The target is NsrR, an HTH-type transcriptional repressor from Bacteroidota: MLSKTCEYALRAMIYIAQQSRDGSMINIKEVAGKINSPELFIGKILQGLSKQGFLQSSKGRYGGFYISDDDARHSLADIITAIDGDKMFQGCGLGLAFCSETNPCPIHNTYKEARDQLQEIYGKTTLSQFRIENSMEKLQLRRE

The starting design is a 63-residue minibinder: LSRKELRRIARRALRAYLRRNGGILDPQDEDFYDFVTSFAAETGEDLGDSYDLFLEIYKEMNQ

Predicted complex (target, then binder):
Amino acid sequence: MLSKTCEYALRAMIYIAQQSRDGSMINIKEVAGKINSPELFIGKILQGLSKQGFLQSSKGRYGGFYISDDDARHSLADIITAIDGDKMFQGCGLGLAFCSETNPCPIHNTYKEARDQLQEIYGKTTLSQFRIENSMEKLQLRRE
Amino acid sequence: LSRKELRRIARRALRAYLRRNGGILDPQDEDFYDFVTSFAAETGEDLGDSYDLFLEIYKEMNQ
Repeated sequence: MLSKTCEYALRAMIYIAQQSRDGSMINIKEVAGKINSPELFIGKILQGLSKQGFLQSSKGRYGGFYISDDDARHSLADIITAIDGDKMFQGCGLGLAFCSETNPCPIHNTYKEARDQLQEIYGKTTLSQFRIENSMEKLQLRRE
Repeated sequence: LSRKELRRIARRALRAYLRRNGGILDPQDEDFYDFVTSFAAETGEDLGDSYDLFLEIYKEMNQ
């Protein structure tokens, strides 16, 4: 399953992708408020992702984050891998050190089927898909 | 670590942190971020889960 760090990162990146489609910078206070995250926590996560090439950041009083057209080609799976590694897509359903086709854990076949479906969902969903949304009110990135 | 053991260790660590910081937990304070990061590294826990855990414990302490 996704780590909490990764859950916050995905929601932040989706929001920034939608809000920055015209090249606008999105400040950290706005992002944190939209996803209900402490500002410093999500700010550190986004700086790390920026260093890895997933979004752009700018320093200063009017600084913030945005996702370029090239950045938007990243899938949600790419972001998950950057934060959590391959555990979700290649890990054992019972937490063994690795998944083995020749010496499978007791739930391997059923678990692999579900895991492959998750990889399909996150691998097909790119950040660019959120830039075509007409209204940001349609993105549920927090619960009240 | 069991969930109960982890929570006990976290409560003790948070009390020590609060003693150093005048009883104040500010989730946006870099000292708090560094504290949580160190805890997560020492326990092998996720950073986000650790943040949520400390905020829950702090809320309980103030009830």

The site combines the target's Ser3, Lys4, Thr5 and Tyr8 with its Pro38, Glu39, Leu40, Phe41 and Lys44. Ser3 and Pro38 lie in loops, the rest in helices. Every structure and binding effect described here is computed, and none is measured. Mutations are always in the binder, and each variant is compared with its parent, the best design so far.

Q: The starting design has no reliable pose, so its loop residue Asp46 has no assignable contacts. If D46L were the only difference, would predicted binding remain the same?

A: No, it would decrease. The variant also lacks a reliable pose, so no contacts explain the decline.

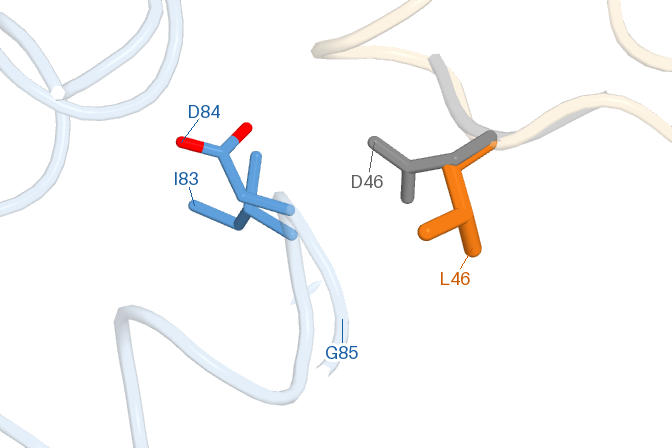
D46L is shown near target Ile83, Asp84 and Gly85, with the old side chain gray, the new one orange and target residues blue. Only one of the repeated predictions is pictured each time, with dashes for its possible hydrogen bonds; some don't hold up in repeat predictions, and the text doesn't count them.

Q: Leu47 and Gly48, in the binder's third helix, likewise have no assignable partners. Which better describes L47V/G48E: a stronger predicted binder than the parent, or a weaker one?

A: A weaker one. Its placement remains uncertain, and this variant alone cannot separate the two mutations.

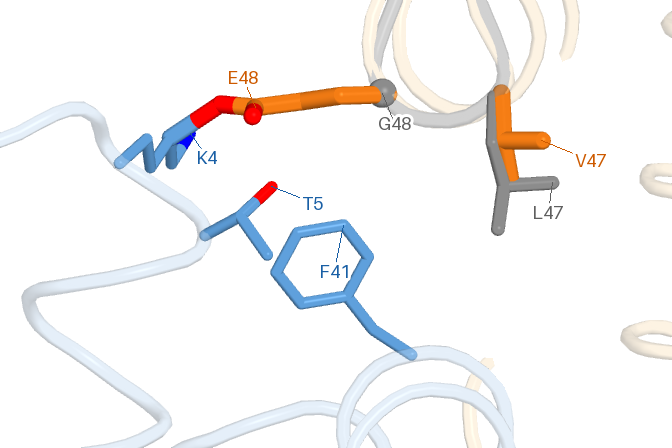
L47V/G48E is shown with target Lys4, Thr5 and Phe41.

Q: Would you expect L47V alone, which shortens that hydrophobic side chain, to help the binder engage the target?

A: No, predicted engagement is about the same, still without a dependable pose. This points to G48E as the likely liability in the previous pair.

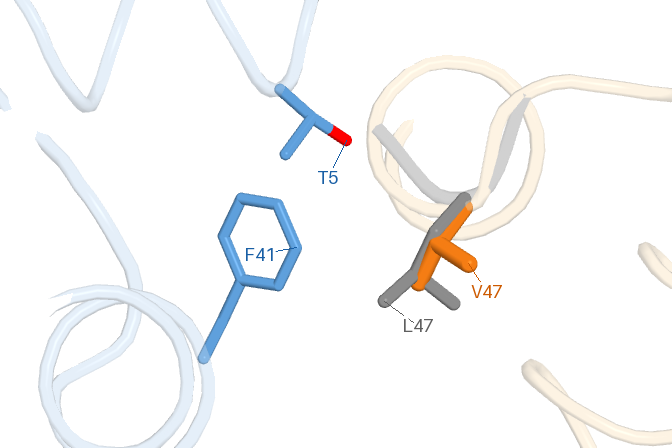
L47V is shown with target Thr5 and Phe41.

Q: Gln28 lies in a binder loop, also without assignable contacts. If Q28N were made, would you call the result a stronger or weaker predicted binder?

A: Far stronger, and it becomes the parent. A confident pose appears, with Asn28 hydrogen-bonding to the backbone of target Glu39 and Leu40. Asparagine is one methylene shorter than glutamine, which probably places its amide at the right distance from that backbone.

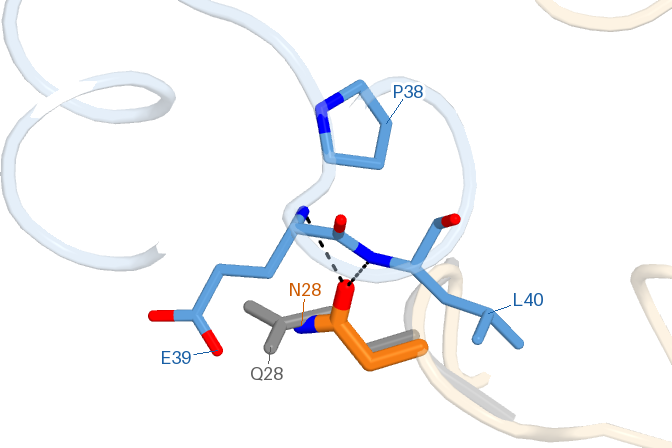
Q28N is shown with target Pro38, Glu39 and Leu40.

Q: Binder Asp46 now hydrogen-bonds to target Ser3 and Thr5 and to the backbone of Lys4 and Thr5, although it sits near the like-charged target Asp84. The backbone of binder Gly48 also bonds to Thr5. With D46E/G48L, would predicted binding remain the same?

A: No, it would fall sharply, and the pose becomes unreliable. Glutamate may overreach, or leucine may crowd the close approach that glycine permits.

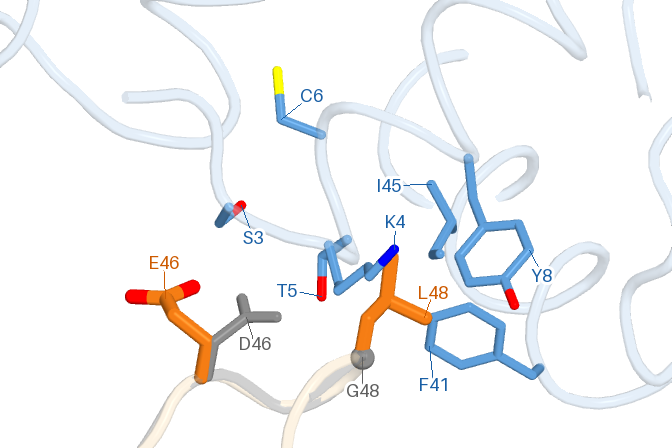
D46E/G48L is shown with target residues including Ser3, Lys4, Thr5 and Tyr8.

Q: Binder Asn28 holds the backbone of target Glu39 and Leu40, while Asp52, in the third helix, hydrogen-bonds to target Tyr8. Is N28L/D52K predicted to bind more strongly than the parent, or more weakly?

A: Much more weakly, with no trustworthy pose. Leucine's side chain cannot hydrogen-bond, and lysine reverses a charge near target Lys4. Either could be responsible.

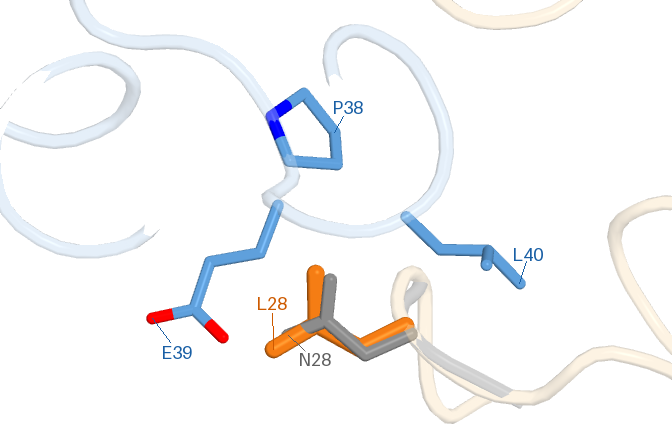
N28L is shown with target Pro38, Glu39 and Leu40.

Q: D46N keeps the shape of the binder aspartate that bonds to target Ser3, Lys4 and Thr5, but removes its charge. Would you expect it to help engagement?

A: No, it should hinder engagement severely, and the model no longer settles on a pose. Lys4 and Thr5 begin a target helix, where exposed backbone NH groups suit a negative hydrogen-bond acceptor. A neutral amide is probably a poor substitute.

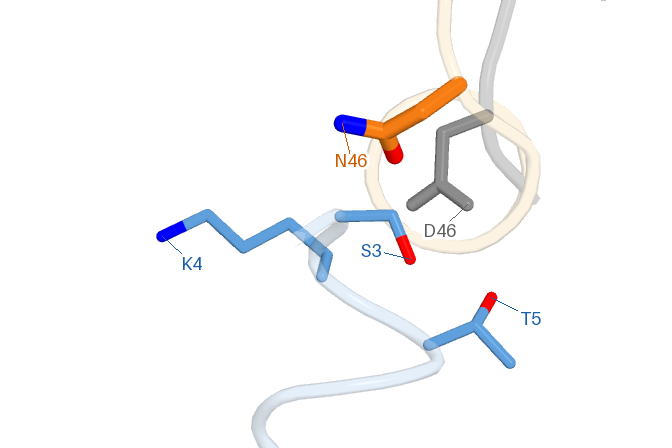
D46N is shown with target Ser3, Lys4 and Thr5.

Q: Lys59, late in the binder's third helix, makes no steady contact with the target. Would you call K59R a stronger or weaker predicted binder?

A: Neither; it is comparable, and the parent stays. Arg59 also finds no steady partner, as might be expected of a charge-preserving swap outside the interface.

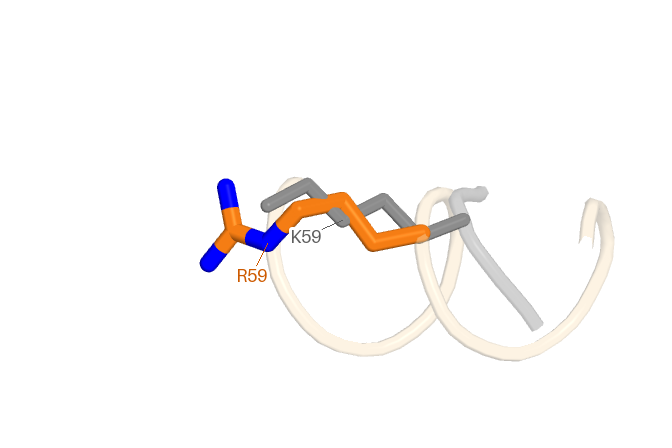
K59R is shown with no target residue close enough to draw.

Q: If D46Q were the only difference, putting a longer amide where binder Asp46 meets target Ser3, Lys4 and Thr5, would predicted binding remain the same?

A: No, it would drop steeply, leaving no reliable pose. Glutamine can hydrogen-bond, but it lacks the charge and short reach that this spot seems to need.

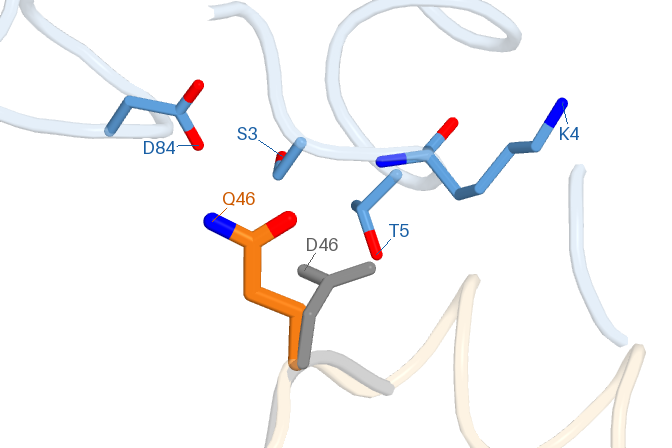
D46Q is shown with target Ser3, Lys4, Thr5 and Asp84.

Q: Binder Asp52 hydrogen-bonds to target Tyr8. Which better describes D52E: a stronger predicted binder than the parent, or a weaker one?

A: A stronger one, and it is carried forward. Glu52 keeps the bond to Tyr8, and also packs against target Lys4 and forms a salt bridge with it. The extra methylene probably lets the carboxylate reach both partners.

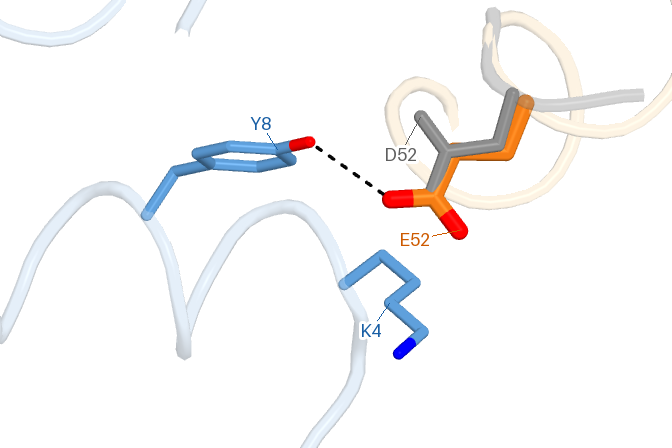
D52E is shown with target Lys4 and Tyr8.

Q: Tyr33, in the binder's second helix, rests against target Leu40 and Lys44. Would you expect Y33R to help engagement?

A: No, it should hinder it greatly, and the pose becomes uncertain. Arginine gives up the aromatic ring and brings positive charge toward Lys44, so poorer packing and repulsion may both contribute.

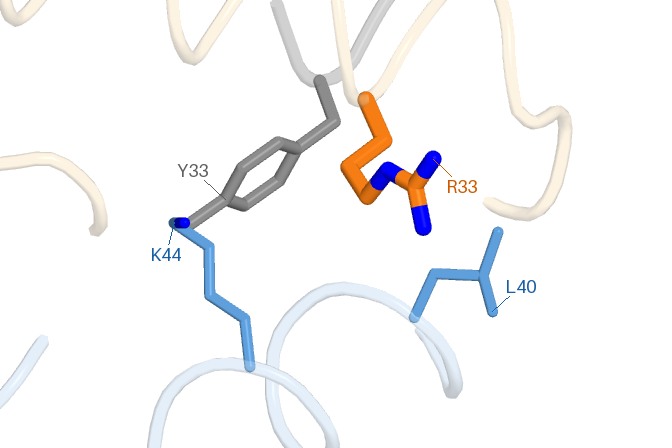
Y33R is shown with target Leu40 and Lys44.

Q: In the binder's third helix, Asp49 lies against target Lys4, while Leu55 has no steady partner. If D49E/L55M were made, would you call the result a stronger or weaker predicted binder?

A: Stronger, and both mutations are kept. Glu49 still lies against Lys4, and Met55 just grazes target Pro38. Binder Asp46 loses its hydrogen bond to Ser3 but is no longer close to target Asp84. Added reach or eased repulsion could explain the gain, and neither mutation can be credited alone.

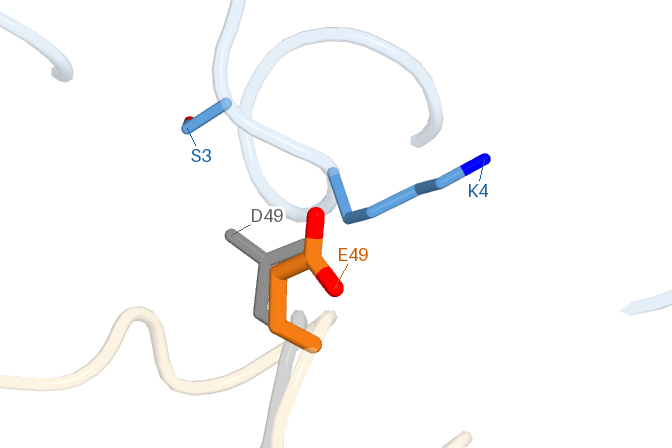
D49E is shown with target Ser3 and Lys4.

Q: Binder Asn28 bonds to the backbone of target Glu39 and Leu40, and binder Leu47 packs against target Phe41. With N28L/L47Y, would predicted binding remain the same?

A: No, it would decrease greatly, with no dependable pose. Tyrosine may be too bulky beside Phe41, but both N28L variants fare badly, which casts suspicion on the loss of the amide.

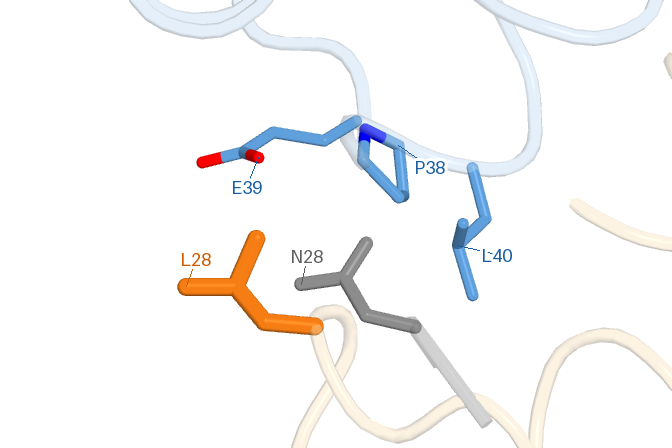
N28L is shown with target Pro38, Glu39 and Leu40.

Q: Binder Tyr33 contacts target Leu40 and Lys44, and binder Glu49 contacts Lys4. Is Y33W/E49R predicted to be a stronger binder than the parent, or a weaker one?

A: A weaker one. Trp33 packs against Pro38, Leu40 and Phe41 but leaves Lys44, while Arg49 stays against Lys4. The binder also loses Asn28's bond to Leu40, Glu30's salt bridge with Lys44 and Tyr51's packing on Phe41. The larger ring may displace its neighbors, and arginine beside Lys4 may add repulsion.

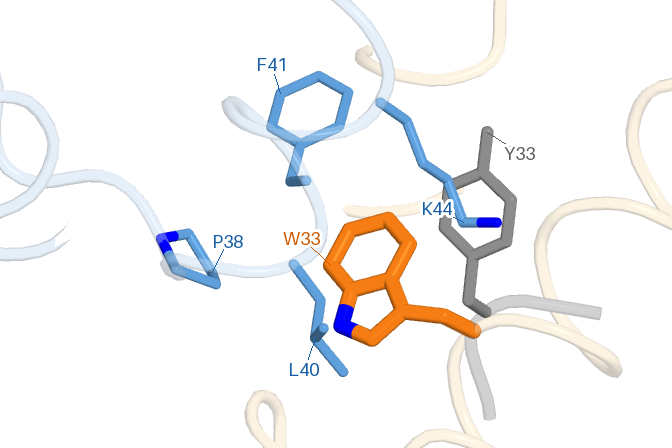
Y33W is shown with target Pro38, Leu40, Phe41 and Lys44.

Q: Neither Val36, in the binder's second helix, nor Glu45, in the following loop, steadily touches the target. Would you expect V36A/E45R to help engagement?

A: Yes, it should help, and this variant becomes the parent. Neither new residue has a steady target contact, though binder Asp46 now packs against target Thr5. The contacts do not really explain the gain, which may come indirectly from either mutation.

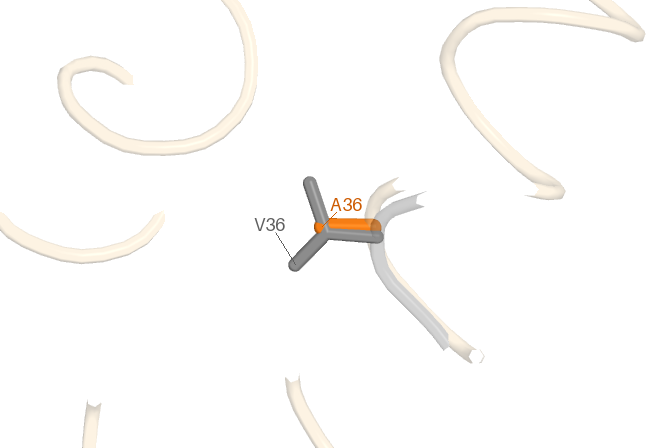
V36A is shown with no target residue close enough to draw.

Q: Binder Asp46 packs against target Ser3 and Thr5, and hydrogen-bonds to Thr5 and the backbone of Lys4 and Thr5. Would you call D46M a stronger or weaker predicted binder?

A: Far weaker, and its placement is unreliable. Like the other replacements here, methionine is not a short carboxylate, and hydrophobic bulk apparently cannot compensate.

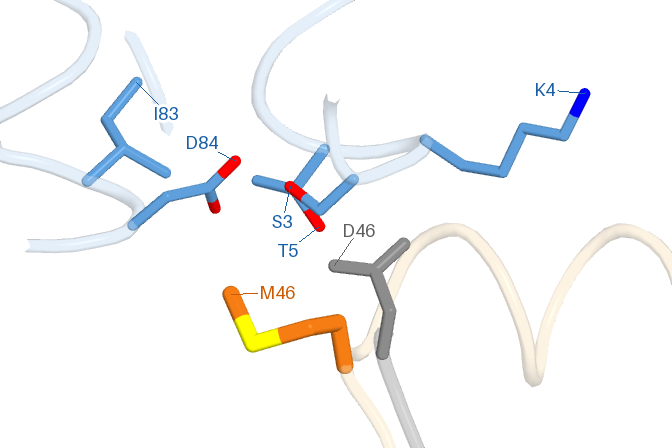
D46M is shown with target Ser3, Lys4, Thr5, Ile83 and Asp84.

Q: Pro27, in the binder loop beside Asn28, sits against target Pro38. If P27R were the only difference, would predicted binding remain the same?

A: No, it would decrease. Arg27 keeps the Pro38 contact and hydrogen-bonds to target Asn36, and binder Tyr33 gains contact with Phe41. However, the binder loses Asn28's bond to Leu40, Glu30's salt bridge with Lys44 and Glu52's packing on Tyr8. Proline's rigidity may be what holds this loop in position.

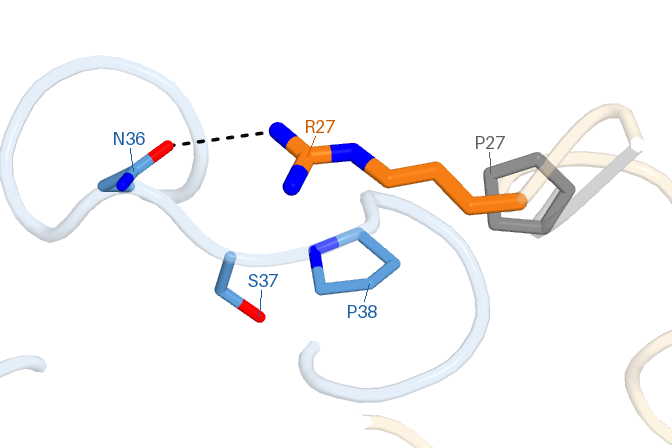
P27R is shown with target Asn36, Ser37 and Pro38.

Q: N28A trims the binder side chain that bonds to the backbone of target Glu39 and Leu40 down to a methyl group. Is the variant a stronger predicted binder than the parent, or a weaker one?

A: A much weaker one. Ala28 only brushes Leu40, and the hydrogen bonds are gone. Together with the glutamine and leucine results, this suggests that both the amide and its length matter.

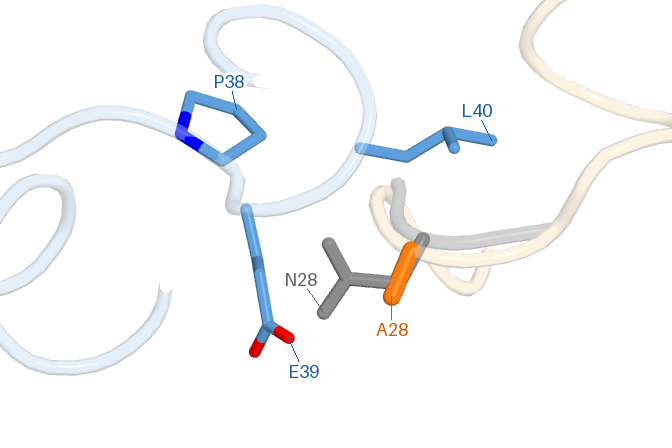
N28A is shown with target Pro38, Glu39 and Leu40.

The best design overall carries Q28N/V36A/E45R/D49E/D52E/L55M. It has a confidently modelled interface and is predicted to bind far better than the start.

Its sequence is: LSRKELRRIARRALRAYLRRNGGILDPNDEDFYDFATSFAAETGRDLGESYELFMEIYKEMNQ

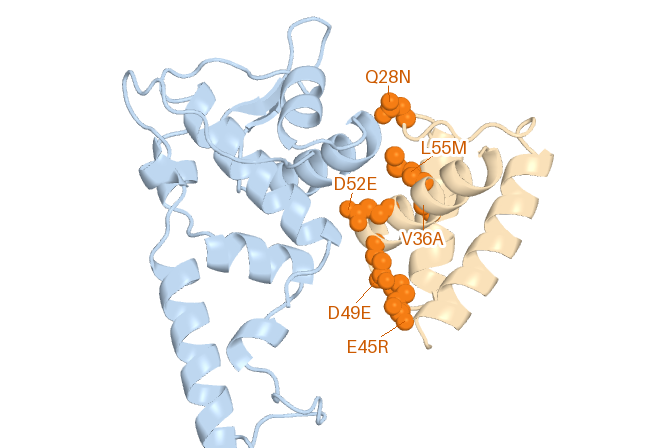
The final complex shows the target in pale blue and the binder in pale orange, with side chains that differ from the start as orange spheres.

For this target, the predictions favor two short polar anchors on the binder: Asn28 against the backbone of target Glu39 and Leu40, and Asp46 against the start of the helix at target Lys4 and Thr5. Acidic residues suit the target's lysines, with binder Glu52 reaching Lys4 and Tyr8, and Glu30 pairing with Lys44. Nonpolar and aromatic binder side chains supply the packing: Pro27 and Met55 on Pro38, Tyr33 on Leu40 and Lys44, Leu47 on Phe41, and Tyr51 on Pro38 and Phe41.

The predictions argue against lengthening either anchor, removing its hydrogen-bonding group or neutralizing Asp46, and against arginine at binder positions 27 and 33. With less certainty, since these mutations come only in pairs, they also disfavor replacing Gly48, whose backbone bonds to target Thr5, adding bulk at 33 or 47, and placing positive charge at 49 or 52, beside target Lys4.